# Minibinder design against a Streptomyces DUF6233 protein

The target is a DUF6233 domain-containing protein from an unclassified Streptomyces.

Target sequence: MAEISDLDKNRVVEQHLVWQLRQERGRIQELERQEAEDRRRAAVAREENAWRVEPKGTGHRDYAVLHRGGCTLGRRGGLIPRAQAVLALSEDYIRCCKICTPETGLKGNQ

Starting binder: QSAEELFETFAFAAGALIMEGRFDEALALVDEYEQKLKDDPDFRFLLKILRDFIRRAREKQRRAAQ

Predicted starting complex, target first:
Amino acid sequence: MAEISDLDKNRVVEQHLVWQLRQERGRIQELERQEAEDRRRAAVAREENAWRVEPKGTGHRDYAVLHRGGCTLGRRGGLIPRAQAVLALSEDYIRCCKICTPETGLKGNQ
Amino acid sequence: QSAEELFETFAFAAGALIMEGRFDEALALVDEYEQKLKDDPDFRFLLKILRDFIRRAREKQRRAAQ
């Protein structure tokens, strides 16, 4: 006990700091996991409250098909919010998917 | 970052601007993302369509203000 050197004291301090660093890294990893999960949940919720515009044609007679965000027929399409989907309904080159009937959610209130 | 992810980022940012009546800013965003998506013909076409939507909404707003 009376033989603990300054070198030994500093080695003990170093070991404690390494242990503290490992604890903090573990906390950061858990927070990163939680944030990634929150992003995934938000993305799913966005999809369910959004629409998709699926491009059609070969560049000669271009048109697009509007789908609900979760419609599997429109997976090739780009996701758009309600504001743009409402505007799309006014266009003659936008066709509504007959399976998911995307217009029913757009013509009501809100 | 995929073309789909770029388009989605654009679409939701532009949607917020449209809801606020900020159509010129939404059109500027189209111009920005046309450069980012220039190599994807499907999303380039969708950007062209969305530009038309935004322009018509701006025109409608201008008429209603008269």

All structures and binding outcomes here are computed predictions, and none is measured.

## The surface around target Gln84 and Pro55

Round 1 makes the replacement Leu50Glu in the binder's third helix, and the variant is predicted to bind better than the starting design. Leucine only rests against target Gln84, whereas glutamate hydrogen-bonds to it, so a polar partner probably suits this amide. Elsewhere, binder Glu8 gives up its salt bridge to target Arg46, meets Gly78 and hydrogen-bonds to the Leu79 backbone, while binder Phe43 reaches target Gly77. This variant becomes the template, the leading design on which each new round is built and against which it is judged.

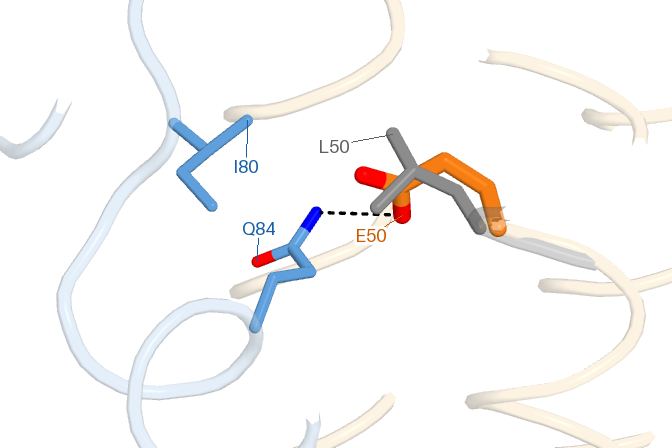
Leu50Glu beside target Ile80 and Gln84, with the old side chain in gray, the new one in orange and target residues in blue. These views use one predicted model apiece and draw its polar contacts as dashes; the text counts only contacts that most of the models share.

Round 2 tries Leu46Phe, and predicted binding is much weaker. In the template, binder Leu46 sits against target Val53 and Pro55. The variant cannot be placed reliably on the target, so its contacts are unknown, but a rigid aromatic ring may be too large for this spot.

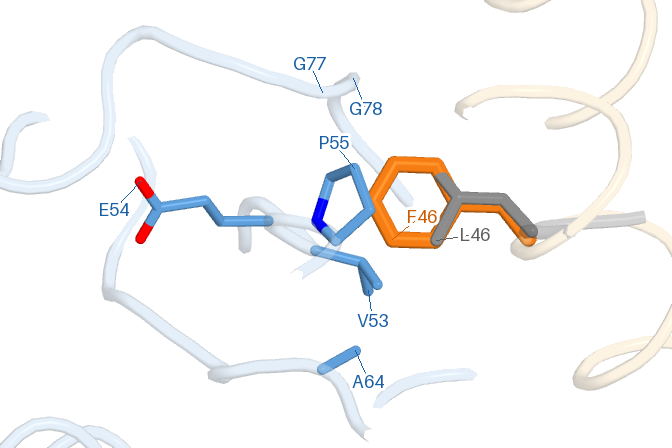
Leu46Phe laid onto the template's pose, near target Val53, Pro55, Gly77 and Gly78.

In round 3, Ile18Val in the binder's first helix ranks far lower. Isoleucine lies against both Gln84 and Leu87 on a target helix, while valine, one carbon shorter, only grazes Leu87. Binder Glu8 regains its salt bridge to target Arg46, but this apparently cannot make up for the lost nonpolar contact.

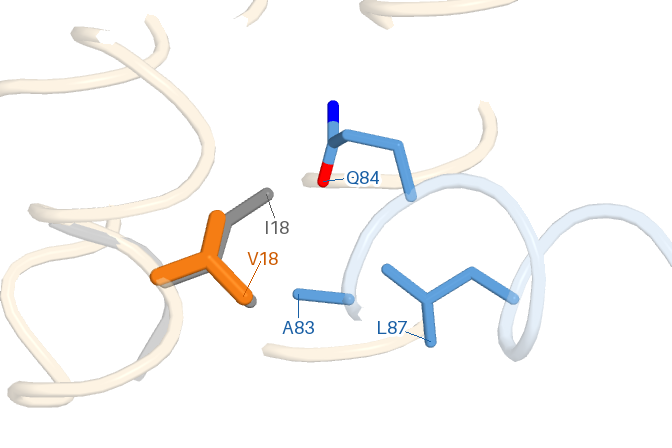
Ile18Val with target Ala83, Gln84 and Leu87.

Round 4, Glu50Gln, leaves predicted binding about the same. Glutamine keeps the hydrogen bond to target Gln84, which suggests that hydrogen bonding matters more here than negative charge. Binder Met19, Phe45 and Phe53 lose touch with target Ala83, Pro55 and Tyr93, respectively, at no evident cost. The template keeps Glu50.

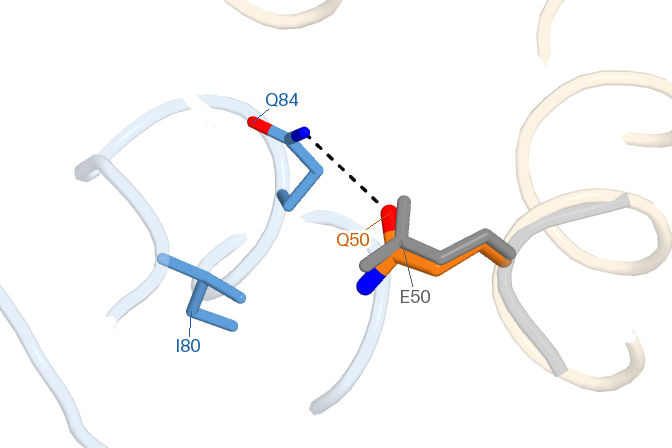
Glu50Gln with target Ile80 and Gln84.

Round 5 pairs Met19Leu with Ile49Val, and the combination is expected to hurt. Binder Leu19 still touches target Ala83, and binder Val49 still touches target Tyr93. Binder Phe53 loses Tyr93, but that also happens without penalty in round 4. The contacts do not explain this drop, and neither replacement can be singled out.

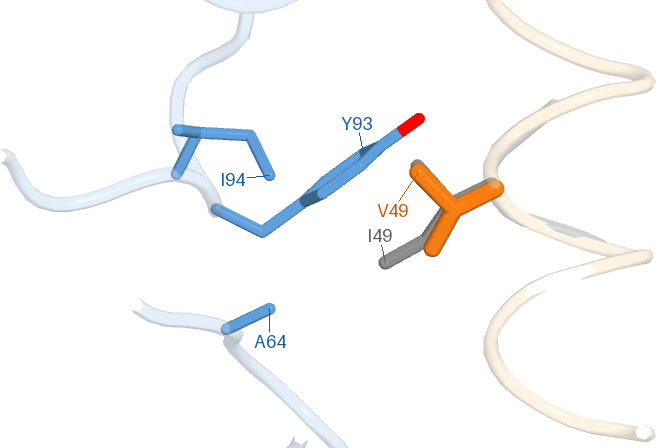
Ile49Val with target Ala64, Tyr93 and Ile94.

Phe45Leu and Leu46Ile, made together in round 6, are predicted to diminish binding sharply. In the template, binder Phe45 lies against target Pro55, Arg61 and Tyr63, and Leu46 covers target Val53 and Pro55. No dependable model of the new complex emerges. Removing the ring while moving the neighboring side chain's branch toward the backbone may spoil the fit around Pro55, though each replacement's share is unknown.

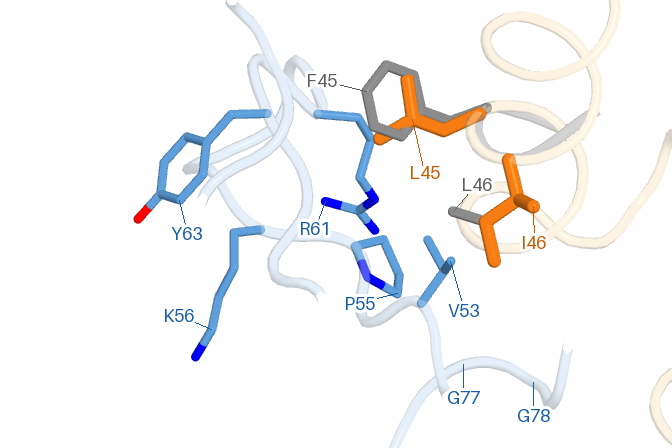
Phe45Leu and Leu46Ile laid onto the template's pose, near target Val53, Pro55, Arg61 and Tyr63.

## The first helix along target Gly78 to Leu87

With Ala11Met in round 7, the binder is predicted to bind far worse. Alanine sits against target Ile80 and makes a backbone hydrogen bond with Gln84. Methionine keeps both and adds packing with Gln84, but binder Phe12 loses target Leu79, and binder Ile18 loses target Gln84 and Leu87. The longer side chain probably props the helix away from the surface, costing more than it adds.

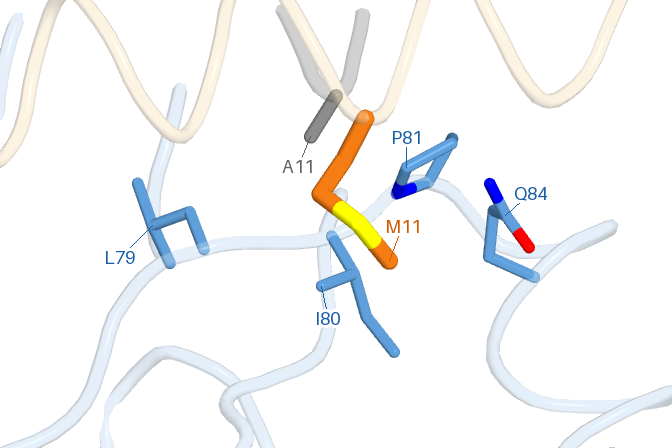
Ala11Met with target Leu79, Ile80, Pro81 and Gln84.

Round 8 introduces Ala14Tyr, which ranks much lower. Binder Ala14 only brushes target Gln84, and with tyrosine there the binder's position on the target is uncertain. A light contact need not mean spare room: this position probably faces the target too closely to take a large ring.

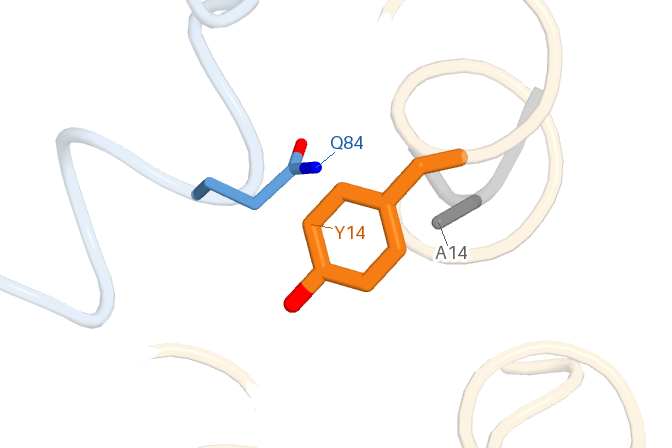
Ala14Tyr laid onto the template's pose, beside target Gln84.

Round 9 combines Phe7Leu and Phe45Glu, and predicted binding is far weaker. The template's Phe7 covers target Gly78 and Ile80, while its Phe45 meets target Pro55, Arg61 and Tyr63. The variant has no trustworthy bound arrangement. Losing a broad aromatic surface from each contacting helix is a plausible cause, but this round cannot separate the two effects.

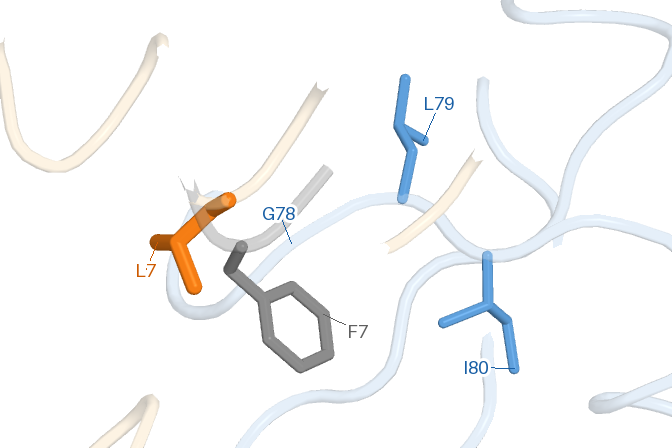
Phe7Leu laid onto the template's pose, near target Gly78, Leu79 and Ile80.

In round 10, Ile18Val together with Glu50Gln is expected to hurt badly. Binder Gln50 holds the hydrogen bond to target Gln84, while Val18 again hardly reaches target Leu87. Binder Glu8 also slips off target Gly78 and the Leu79 backbone. Rounds 3 and 4 test each replacement alone on this template and point to the valine as the main cause.

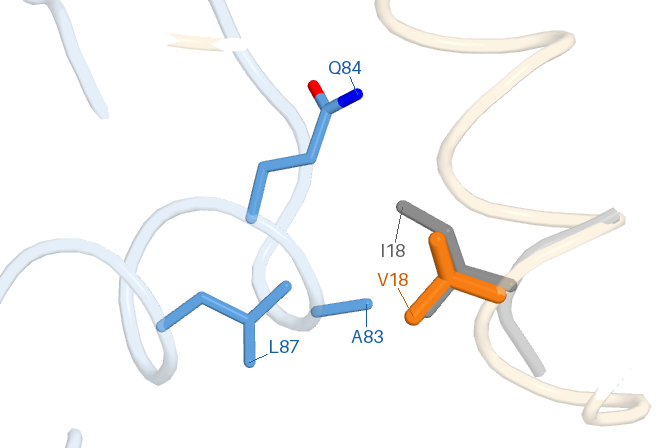
Ile18Val with target Ala83, Gln84 and Leu87.

Round 11 takes Phe7Leu alone, and it is predicted to bind much worse. The model again fails to settle on a placement. Glycine has no side chain, so target Gly78 offers exposed backbone that a flat ring can cover along with Ile80, and leucine probably cannot do the same. This replacement would be enough to account for round 9, leaving the effect of Phe45Glu unresolved.

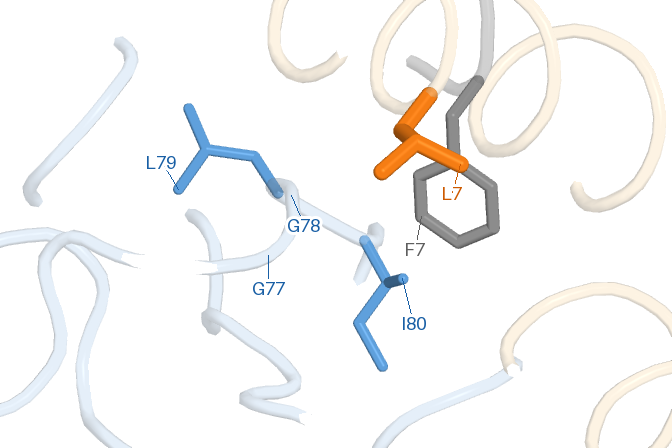
Phe7Leu laid onto the template's pose, near target Gly77, Gly78, Leu79 and Ile80.

## The target's arginines and nearby backbone

Asp42Pro, in round 12, ranks lower. Early in the binder's third helix, aspartate touches target Pro55 and forms salt bridges with Arg61 and Arg76 in the target's loops. Proline keeps only the Pro55 contact. Binder Glu8 also loses its hold on target Gly78 and the Leu79 backbone, and binder Phe43 leaves target Gly77. Both the missing charge and a shift in how the binder sits may contribute.

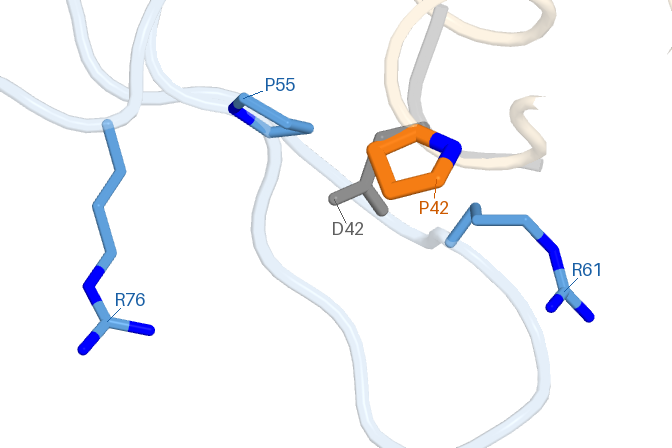
Asp42Pro with target Pro55, Arg61 and Arg76.

Round 13 reverses a charge with Glu4Arg, which is predicted to boost binding. The original glutamate forms a salt bridge with target Arg52. Arginine puts a like charge near that residue, but it hydrogen-bonds to the backbone of target Arg75 and Gly77, and binder Glu8 takes over the salt bridge to Arg52. The new bonds, with Arg52 still paired, seem to outweigh the repulsion. Arg4 joins Glu50 in the template.

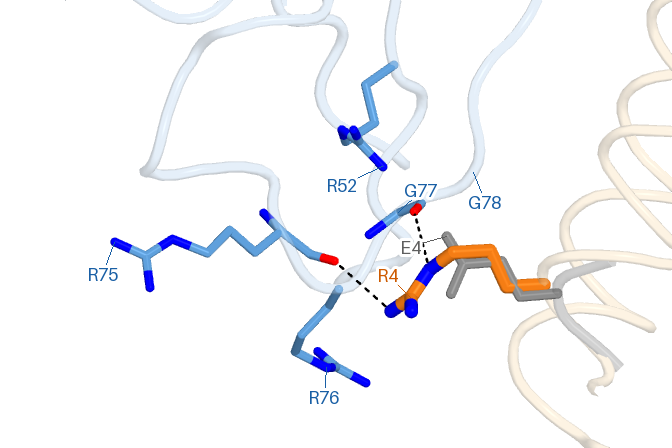
Glu4Arg with target Arg52, Arg75, Arg76, Gly77 and Gly78.

For Glu8Met in round 14, predicted binding is much weaker. Binder Glu8 now pairs with target Arg52, lies against Gly78 and Leu79, and hydrogen-bonds to the Leu79 backbone. The methionine variant cannot be docked with any certainty. Its side chain offers nothing like a carboxylate for these polar partners, and it probably leaves the repulsion between binder Arg4 and target Arg52 unbalanced.

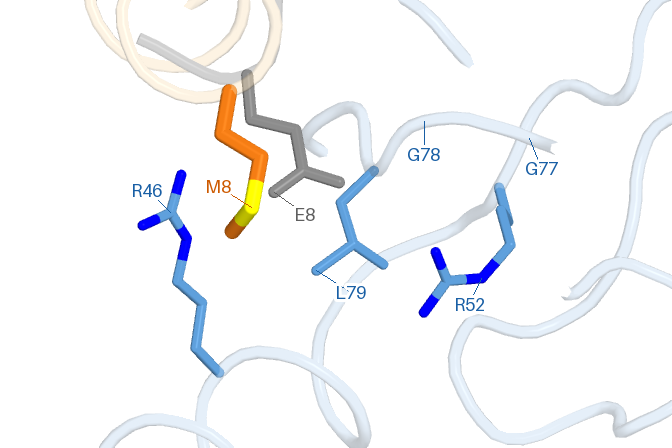
Glu8Met laid onto the template's pose, near target Arg46, Arg52, Gly78 and Leu79.

## Target Pro55, Leu79 and the patch near Glu91

Round 15 tests Phe45Leu alone, and it is predicted to diminish binding. In the current template, the phenylalanine spans target Pro55, Asp62 and Tyr63, whereas leucine makes only a glancing contact with Pro55. The ring's reach appears to matter. The drop is milder than in round 6, hinting that Leu46Ile adds to the damage there, although the templates differ.

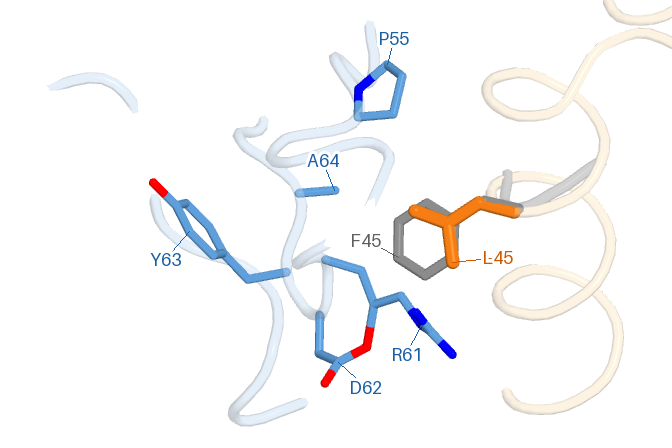
Phe45Leu with target Pro55, Arg61, Asp62, Tyr63 and Ala64.

Phe45Val, in round 16, is predicted to bind worse. Valine also scarcely meets target Pro55 and misses Asp62 and Tyr63, and binder Phe43 loses target Gly77. Together with the leucine result, this suggests that hydrophobicity alone is not enough at position 45 and that the side chain needs to span the patch.

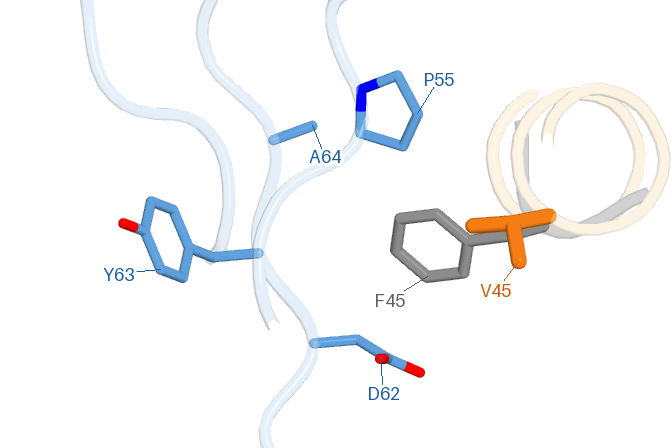
Phe45Val with target Pro55, Asp62, Tyr63 and Ala64.

Round 17 makes Glu8Gln, and the variant ranks lower. Glutamine stays against target Leu79 but loses the Arg52 salt bridge, the Gly78 contact and the backbone hydrogen bond. Binder Phe43 also parts from target Gly77. Since glutamine is nearly the same shape as glutamate, the carboxylate itself seems important here, unlike at position 50.

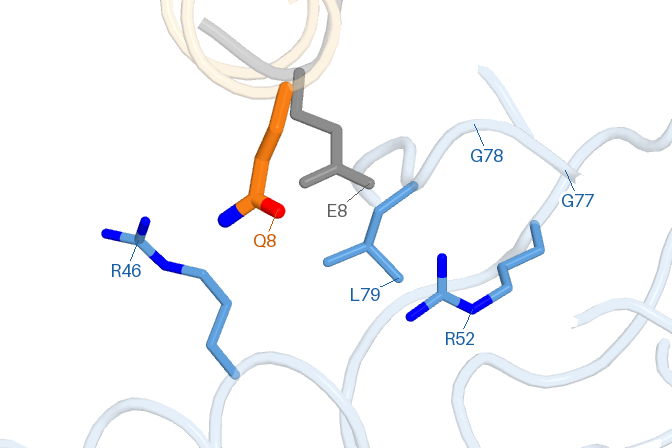
Glu8Gln with target Arg46, Arg52, Gly78 and Leu79.

In round 18, Phe53Leu with Arg56Lys is expected to help. Binder Phe53 touches target Gln84, Leu87, Ala88, Glu91 and Ile94, and leucine retains Leu87, Ala88 and Glu91. Lysine preserves arginine's packing and salt bridge with Glu91. Elsewhere, binder Asp42 forms a salt bridge with target Arg61, binder Phe45 gains contact with that arginine, and binder Asp52 comes near the like charge of target Glu91. The smaller side chains may let the third helix seat better, but neither can be credited alone. Both enter the template.

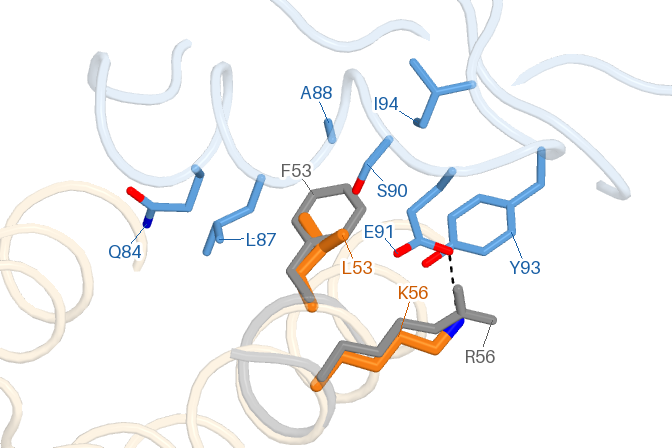
Phe53Leu and Arg56Lys with target Gln84, Leu87, Ala88, Glu91, Tyr93 and Ile94.

## The interface as a whole

The best design overall comes from round 18 and carries Glu4Arg, Leu50Glu, Phe53Leu and Arg56Lys. It is predicted to bind far better than the starting design, and its interface is modelled with confidence. Arg4 remains near target Arg52, though its backbone hydrogen bonds from round 13 do not appear in this model.

Final binder: QSARELFETFAFAAGALIMEGRFDEALALVDEYEQKLKDDPDFRFLLKIERDLIRKAREKQRRAAQ

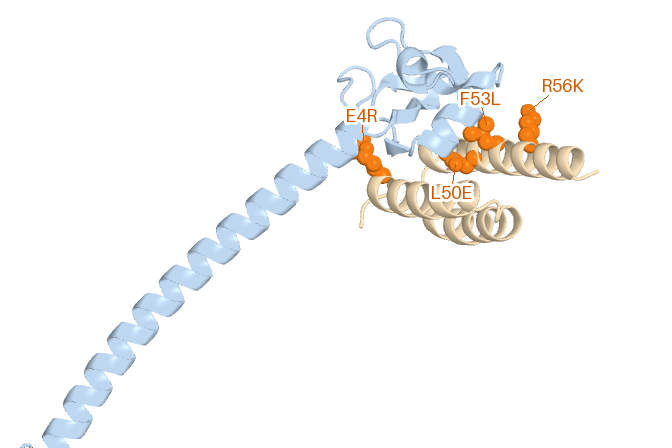
The final complex, with the target in pale blue, the binder in pale orange and the side chains that differ from the start as orange spheres.

On the binder's first helix, the predictions favor an aromatic Phe7 over target Gly78 and Ile80, small alanines at 11 and 14, and an isoleucine at 18 that reaches target Leu87. Position 8 calls for glutamate, which serves both target Arg52 and the Leu79 backbone, and with it in place arginine is preferred to glutamate at 4. Binder Phe12 also contacts the target around Leu79 to Pro81, but no round varies it.

On the third helix, the predictions favor Asp42 near the target's loop arginines, the Phe45 ring across target Pro55 and Tyr63, and Leu46 against target Val53 and Pro55. Position 50 needs a hydrogen-bonding partner for target Gln84, either glutamate or glutamine. Leu53 and Lys56 are favored as a pair beside target Leu87 and Glu91.

The changes to avoid, according to these models, are added bulk at 11, 14 or 46, smaller side chains at 7, 18 or 45, loss of the carboxylate at 8, proline at 42, and the pairing of Leu19 with Val49.